Mutating a nanobody against a Thermococcus DUF5615 domain-containing protein

The target, possibly one domain of the full protein, had this sequence: MRYLLDENIPFSLYKELQKKYDVRRVQEIRRGLPDGEVLRIARKEERILVTLDKDFARLQLASRKVTVVLIDIHPPTPWKVTELFVNNIKIVEENLGKLILMREDKVIVL

The starting nanobody, numbered sequentially like the target, was: QVQLQESGGGLVQAGGSLRLSCAASGSVSSDAAMGWYRQAPGKQREFVAISVEGFIFYAGSVKGRFTISRDNAKNTVYLQMNSLEPEDTAVYYCNVVQNGRDYWGQGTQVTVSA

All structures and outcomes here were computed rather than measured, so real binding may differ.

The first candidate carried the binder mutations Glu53→Gln/Phe57→Asp/Asn95→Glu. Glu53 had formed salt bridges with target Arg103 and Lys106, Phe57 had rested on the target helix bearing Lys54, Ala57, Arg58 and Leu61, and Asn95 had hydrogen-bonded to target Arg64. The candidate came out behind in the prediction, so the starting design remained the reference, the best design so far and the basis for further mutations. The binder shifted, and position 53's salt bridges and position 95's hydrogen bond disappeared. Asp57 paired with target Arg58 but lay near target Asp55, which probably repelled it.

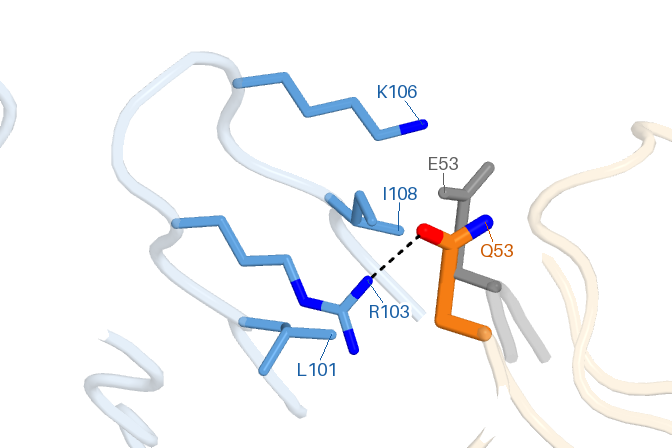
Glu53→Gln, with the old side chain gray, the new one orange, and target Leu101, Arg103, Lys106 and Ile108 blue. In every panel, a dashed line is a polar contact in that particular model; the description keeps to bonds found in a majority of the models.

Asp102→Gln, in the binder's CDR3 loop, replaced a salt-bridge partner of target Arg64. Predicted stability was about the same, and the reference stayed. Gln102 only grazed Arg64, and binder Asn95 lost its hydrogen bond to that arginine, suggesting that these polar contacts contributed little overall.

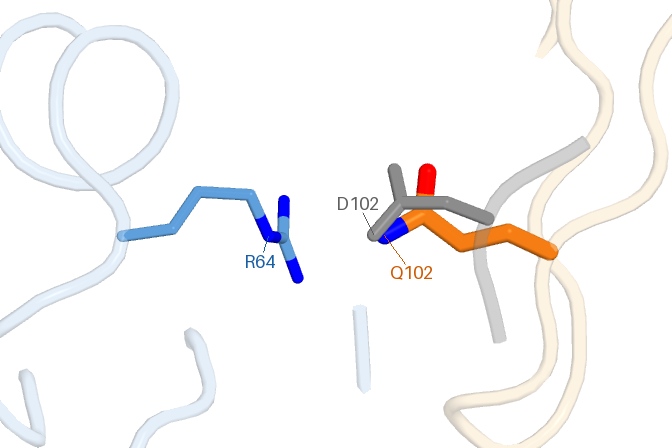
Asp102→Gln beside target Arg64.

Val97→Tyr/Gly100→Phe/Asp102→Tyr put aromatic rings into CDR3. Val97 had leaned on target Leu110, Gly100 had brushed target Lys98, Val109 and Leu110, and Asp102 had paired with target Arg64. The set was predicted to destabilize the complex. Tyr97 and Phe100 engaged target Val109 and Tyr102 hydrogen-bonded to Arg64, but binder Tyr37 and Asn95 lost hydrogen bonds. The added bulk may have disturbed the surrounding fit.

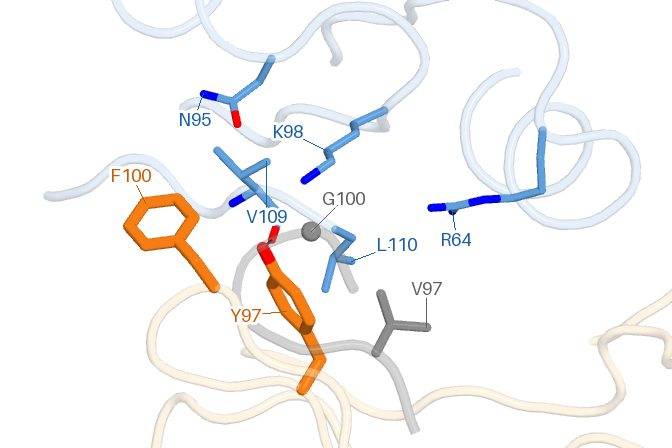
Val97→Tyr/Gly100→Phe near target Lys98, Val109 and Leu110.

Next came Phe57→Ile/Val97→Ile/Asn99→Arg. Phe57 had lain along the target helix, Val97 against target Leu110, and Asn99 just within reach of target Val109. This candidate came out ahead in the prediction and became the reference. Ile57 kept the helix contacts except Lys54, Ile97 still met Leu110, and Arg99 found no steady partner. The isoleucines may have fitted better, but the contacts did not explain the gain or single out a mutation.

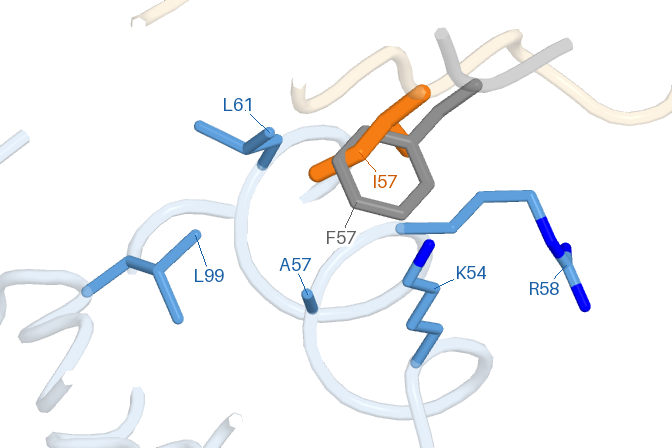
Phe57→Ile with target Lys54, Ala57, Arg58 and Leu61.

Ile57→Asp/Ile97→Phe/Arg101→Gly changed the isoleucines facing the target helix and target Leu110, along with an arginine that had no lasting target contact. The prediction put it far behind. No reliable binding arrangement emerged, so new contacts could not be read, although a charge replacing nonpolar packing was one plausible cause.

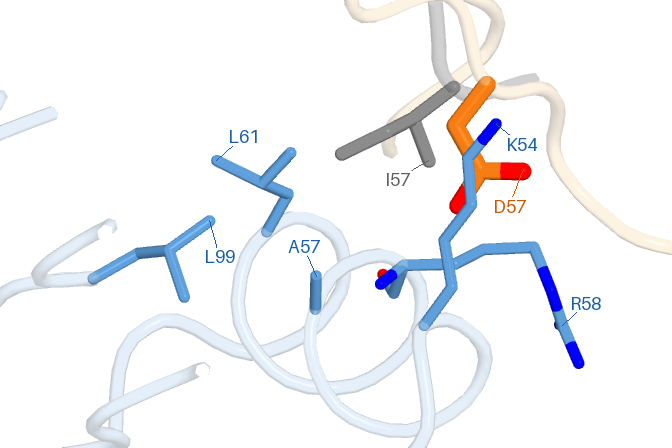
Ile57→Asp with target Ala57, Arg58 and Leu61.

Ile57→Asp/Ile97→Leu/Arg99→Asn altered the same two packing residues and returned the unengaged position 99 to asparagine. It was predicted to destabilize the complex greatly. Again the binder could not be placed with confidence. The shared Asp57 was a natural suspect, though neither candidate isolated it.

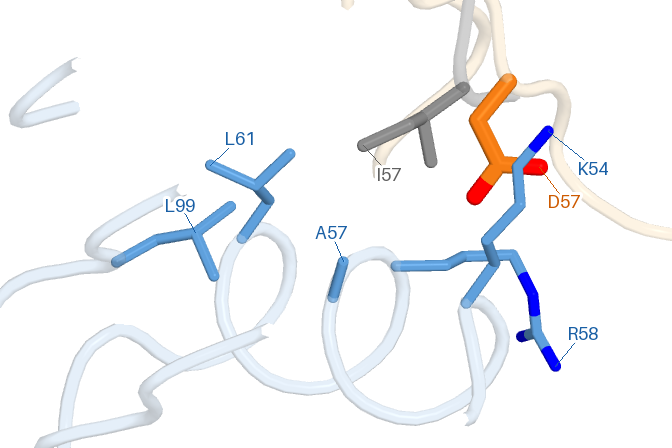
Ile57→Asp near target Lys54, Ala57, Arg58 and Leu61.

Ala33→Gly removed a methyl group from a CDR1 residue that lightly touched target Leu110. The mutation was predicted to stabilize the complex and joined the reference. Gly33 still only grazed Leu110, while binder Phe47, in the framework, regained an earlier contact with target Ala62. Extra room or backbone freedom may have let the binder settle more comfortably.

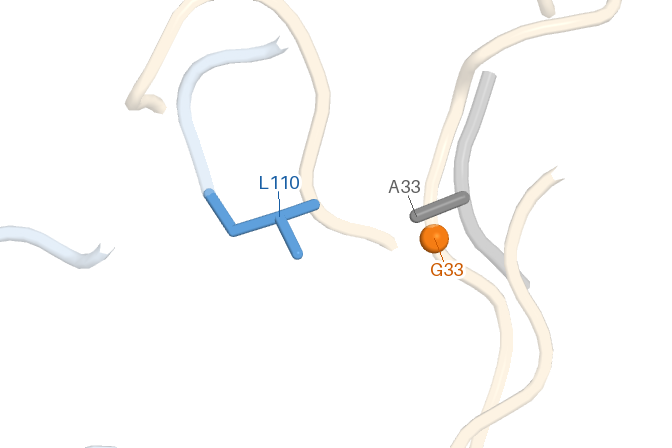
Ala33→Gly beside target Leu110.

Asp31→Val/Gly100→Ala/Asp102→Tyr followed. In the new reference, Asp31 touched target Ile108, the Gly100 backbone hydrogen-bonded to target Lys98 and Val109, and Asp102 paired with target Arg64. The candidate came out far behind in the prediction. Val31 lost contact, Ala100 traded the Val109 backbone bond for packing, and Tyr102 hydrogen-bonded to target Arg64 and Leu110. The new contacts apparently could not repay those lost.

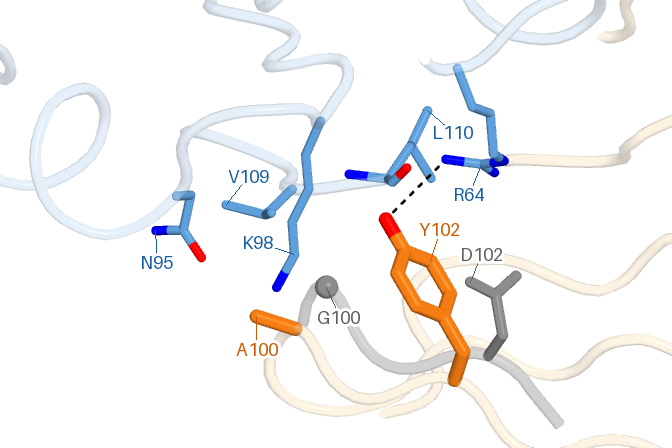
Gly100→Ala/Asp102→Tyr with target Arg64, Lys98, Val109 and Leu110.

Ile50→Ser shortened a CDR2 side chain that just reached target Leu61. It came out behind in the prediction. Ser50 remained at the edge of contact, and binder Asp31 even gained a salt bridge with target Lys106. The contacts offered no clear explanation, though a polar hydroxyl may have suited the leucine poorly.

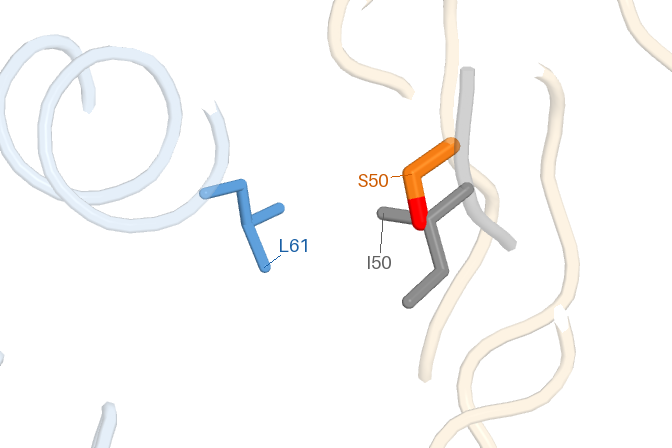
Ile50→Ser beside target Leu61.

With Ile57→Gly/Ile97→Phe/Gly100→Glu, the contacts involved were Ile57's with target Ala57 and Arg58, Ile97's with target Leu110, and Gly100's backbone bonds to target Lys98 and Val109. A large destabilization was predicted. The modelled placement was too uncertain to interpret, but stripping away helix packing while crowding CDR3 could account for the result.

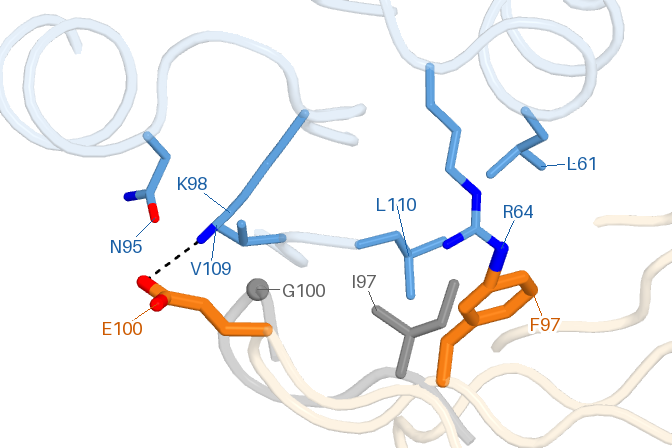
Ile97→Phe/Gly100→Glu near target Lys98, Val109 and Leu110.

Another candidate combined Phe55→Leu/Arg99→Tyr/Asp102→Glu. Phe55, in CDR2, had nestled against target Lys54, Leu70 and Leu101, Arg99 had skimmed target Val109, and Asp102 had paired with target Arg64. It came out about level in the prediction and was not kept. Leu55 no longer reached Leu70, Tyr99 remained peripheral, and Glu102 preserved the salt bridge. Gains and losses elsewhere may have cancelled out.

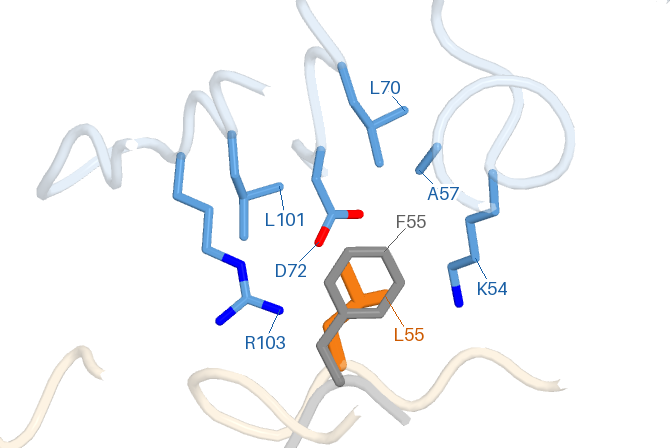
Phe55→Leu with target Lys54, Leu70 and Leu101.

Ile50→Phe enlarged the residue that lightly met target Leu61. The prediction showed little change, and the reference kept isoleucine. Phe50 lay against both Leu61 and Leu110 of the target. Taken with the serine result, this suggested that nonpolar character mattered here while extra size added little.

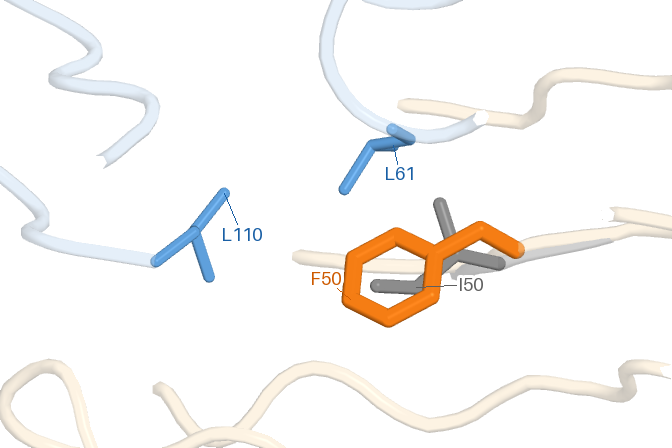
Ile50→Phe with target Leu61 and Leu110.

Ile50→Arg/Phe55→Leu/Asn95→Asp changed that same neighbor of target Leu61, the ring against target Lys54, Leu70 and Leu101, and a hydrogen-bond partner of target Arg64. Together the mutations were predicted to destabilize the complex strongly. Arg50 touched Leu61 but brought positive charge close to Arg64, and Asp95 lost contact. Leu55 packed as it had in the level candidate, making the new charges the likelier cause.

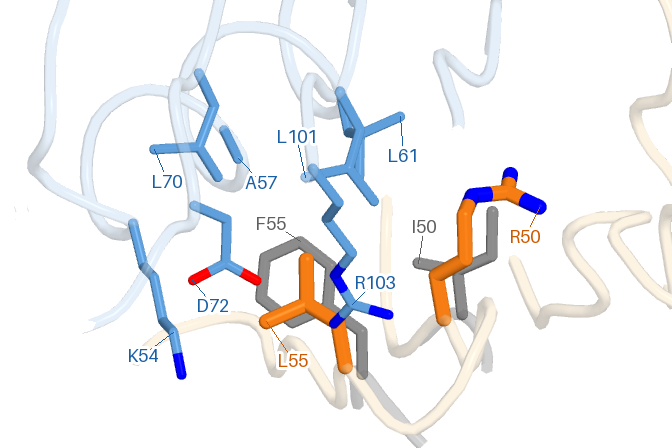
Ile50→Arg/Phe55→Leu near target Lys54, Leu61, Leu70 and Leu101.

Gly33→Met/Ile97→Val/Gly100→Leu replaced two neighbors of target Leu110 and the glycine bonded to target Lys98 and Val109. This combination fell far behind in the prediction. Met33 pressed on Leu110, Val97 lost steady contact, and Leu100 touched Val109 without the backbone bonds. Binder Tyr37 and Phe47 also lost their helix contacts, as though filling the glycine positions had pried the binder away.

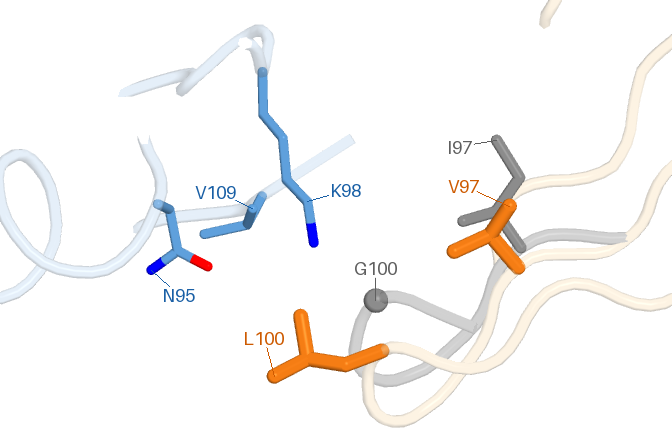
Ile97→Val/Gly100→Leu near target Asn95, Lys98 and Val109, with the old binder overlaid on the new pose.

Ile97→Phe was then tried alone, at the position resting on target Leu110. It was predicted to destabilize the complex greatly. The ring reached target Lys98 as well as Leu110, but binder Gly100 lost its backbone bonds to target Lys98 and Val109. A larger side chain probably displaced the loop, gaining packing at the expense of more valuable contacts nearby.

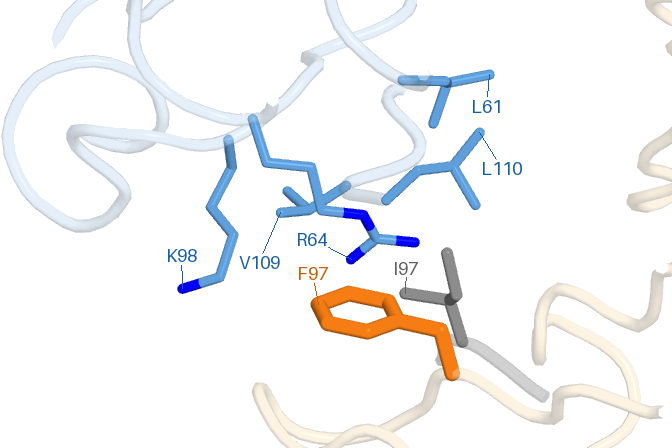
Ile97→Phe with target Lys98, Val109 and Leu110.

Ile57→Asp, also tried alone, replaced the side chain lying on target Ala57 and Arg58. In the prediction it came out far behind. Asp57 formed a salt bridge with Arg58, yet binder Phe55 lost contact with target Leu70 and Leu101. This helix seemed to favor nonpolar packing despite its positive charges, consistent with every earlier candidate containing Asp57.

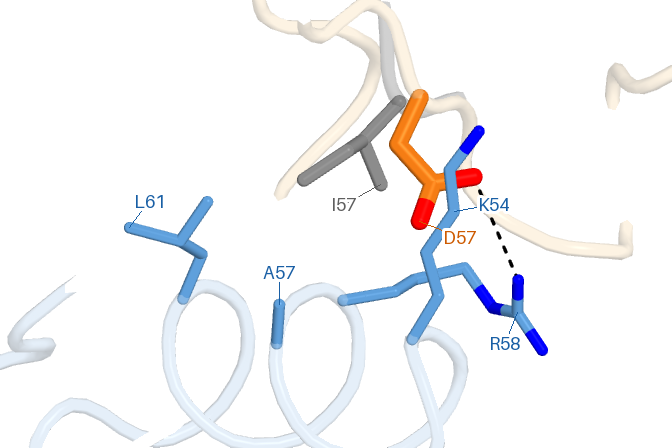
Ile57→Asp beside target Lys54, Ala57, Arg58 and Leu61.

Glu53→Tyr/Phe55→Gln/Asn95→Tyr spanned two loops. Glu53 had made a salt bridge with target Lys106 and a backbone hydrogen bond to target Arg103, Phe55 had covered target Leu70 and Leu101, and Asn95 had bonded to target Arg64. The complex was predicted to be much less stable. With no dependable structure, the cause remained open, though lost charge pairing and lost hydrophobic contact were both plausible.

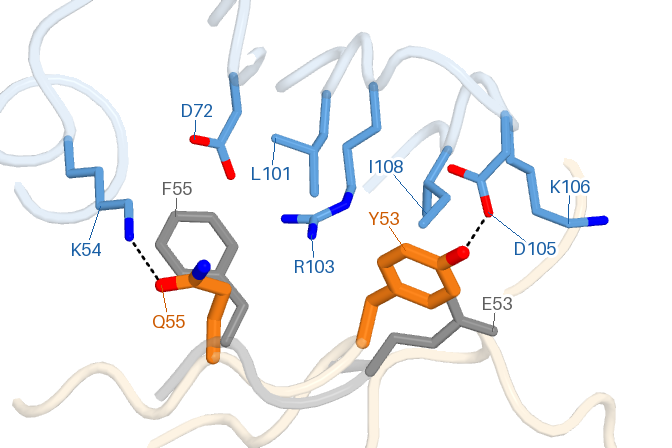
Glu53→Tyr/Phe55→Gln near target Lys54, Leu101, Arg103 and Lys106.

Gly33→Pro changed the CDR1 glycine that skimmed target Leu110. The prediction placed it far behind the reference. Pro33 sat against target Ile108 and Leu110, but binder Asp31 left Ile108, binder Tyr37 lost its bond to the backbone of target Leu61, and binder Phe47 parted from target Ala62. The same losses had accompanied Met33, suggesting that bulk here held the framework away from the helix.

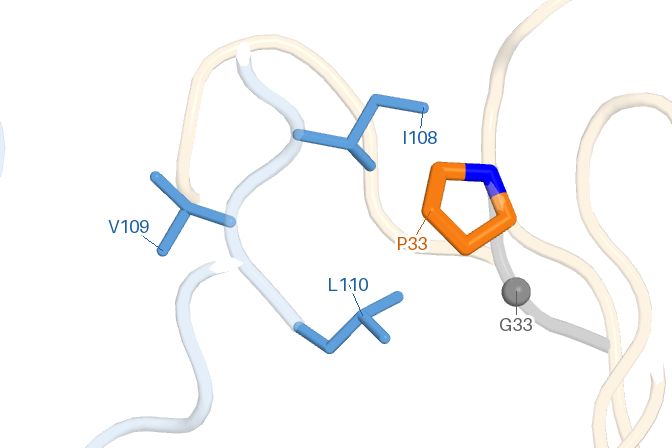
Gly33→Pro beside target Ile108, Val109 and Leu110.

Phe55→Leu by itself replaced the ring that touched target Lys54, Leu70 and Leu101. It came out ahead in the prediction and became the reference. Leu55 kept only the Leu101 contact, but binder Glu53 gained packing against target Ile108, and binder Arg99 formed a backbone bond with target Val109. The smaller side chain may have improved the overall seating, a benefit that its companion mutations had presumably masked earlier.

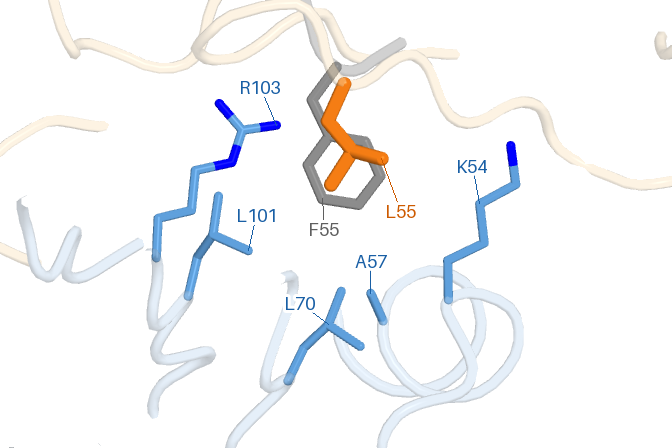
Phe55→Leu with target Lys54, Ala57, Leu70, Leu101 and Arg103.

The best design overall, predicted to be far ahead of the start, carried Ala33→Gly/Phe55→Leu/Phe57→Ile/Val97→Ile/Asn99→Arg and had this sequence: QVQLQESGGGLVQAGGSLRLSCAASGSVSSDAGMGWYRQAPGKQREFVAISVEGLIIYAGSVKGRFTISRDNAKNTVYLQMNSLEPEDTAVYYCNVIQRGRDYWGQGTQVTVSA

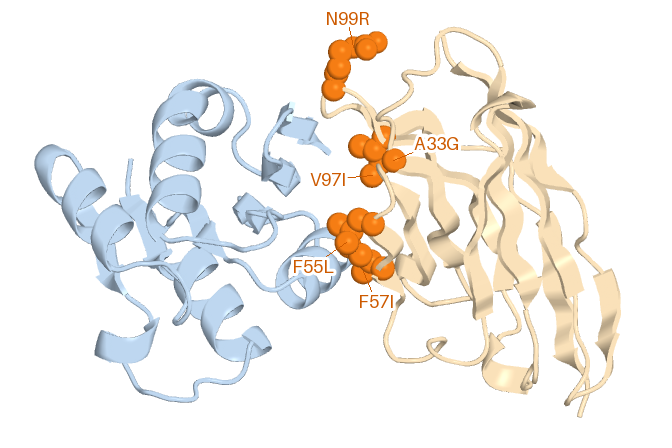
The whole final complex, with the target pale blue, the binder pale orange, and the side chains that differ from the start as orange spheres.

Against this target, the predictions favored medium-sized nonpolar side chains on the binder: Leu55 on target Leu101, Ile57 along the helix at target Arg58, and Ile97 on target Leu110. Position 50, beside target Leu61, accepted either isoleucine or phenylalanine. Glycine fared best at position 33 and probably at 100, which was never mutated alone. The backbones of binder Arg99 and Gly100 paired with the target strand at Val109.

Around this core, binder Tyr37 and Phe47 held the helix, Glu53 bonded to target Arg103 and Lys106, and binder Asn95 and Asp102 met target Arg64, although that last salt bridge appeared dispensable. The predictions disfavored aspartate at binder position 57, an aromatic ring at 97, polar or positive side chains at 50, and bulk at 33. An added contact tended not to pay when it displaced others nearby.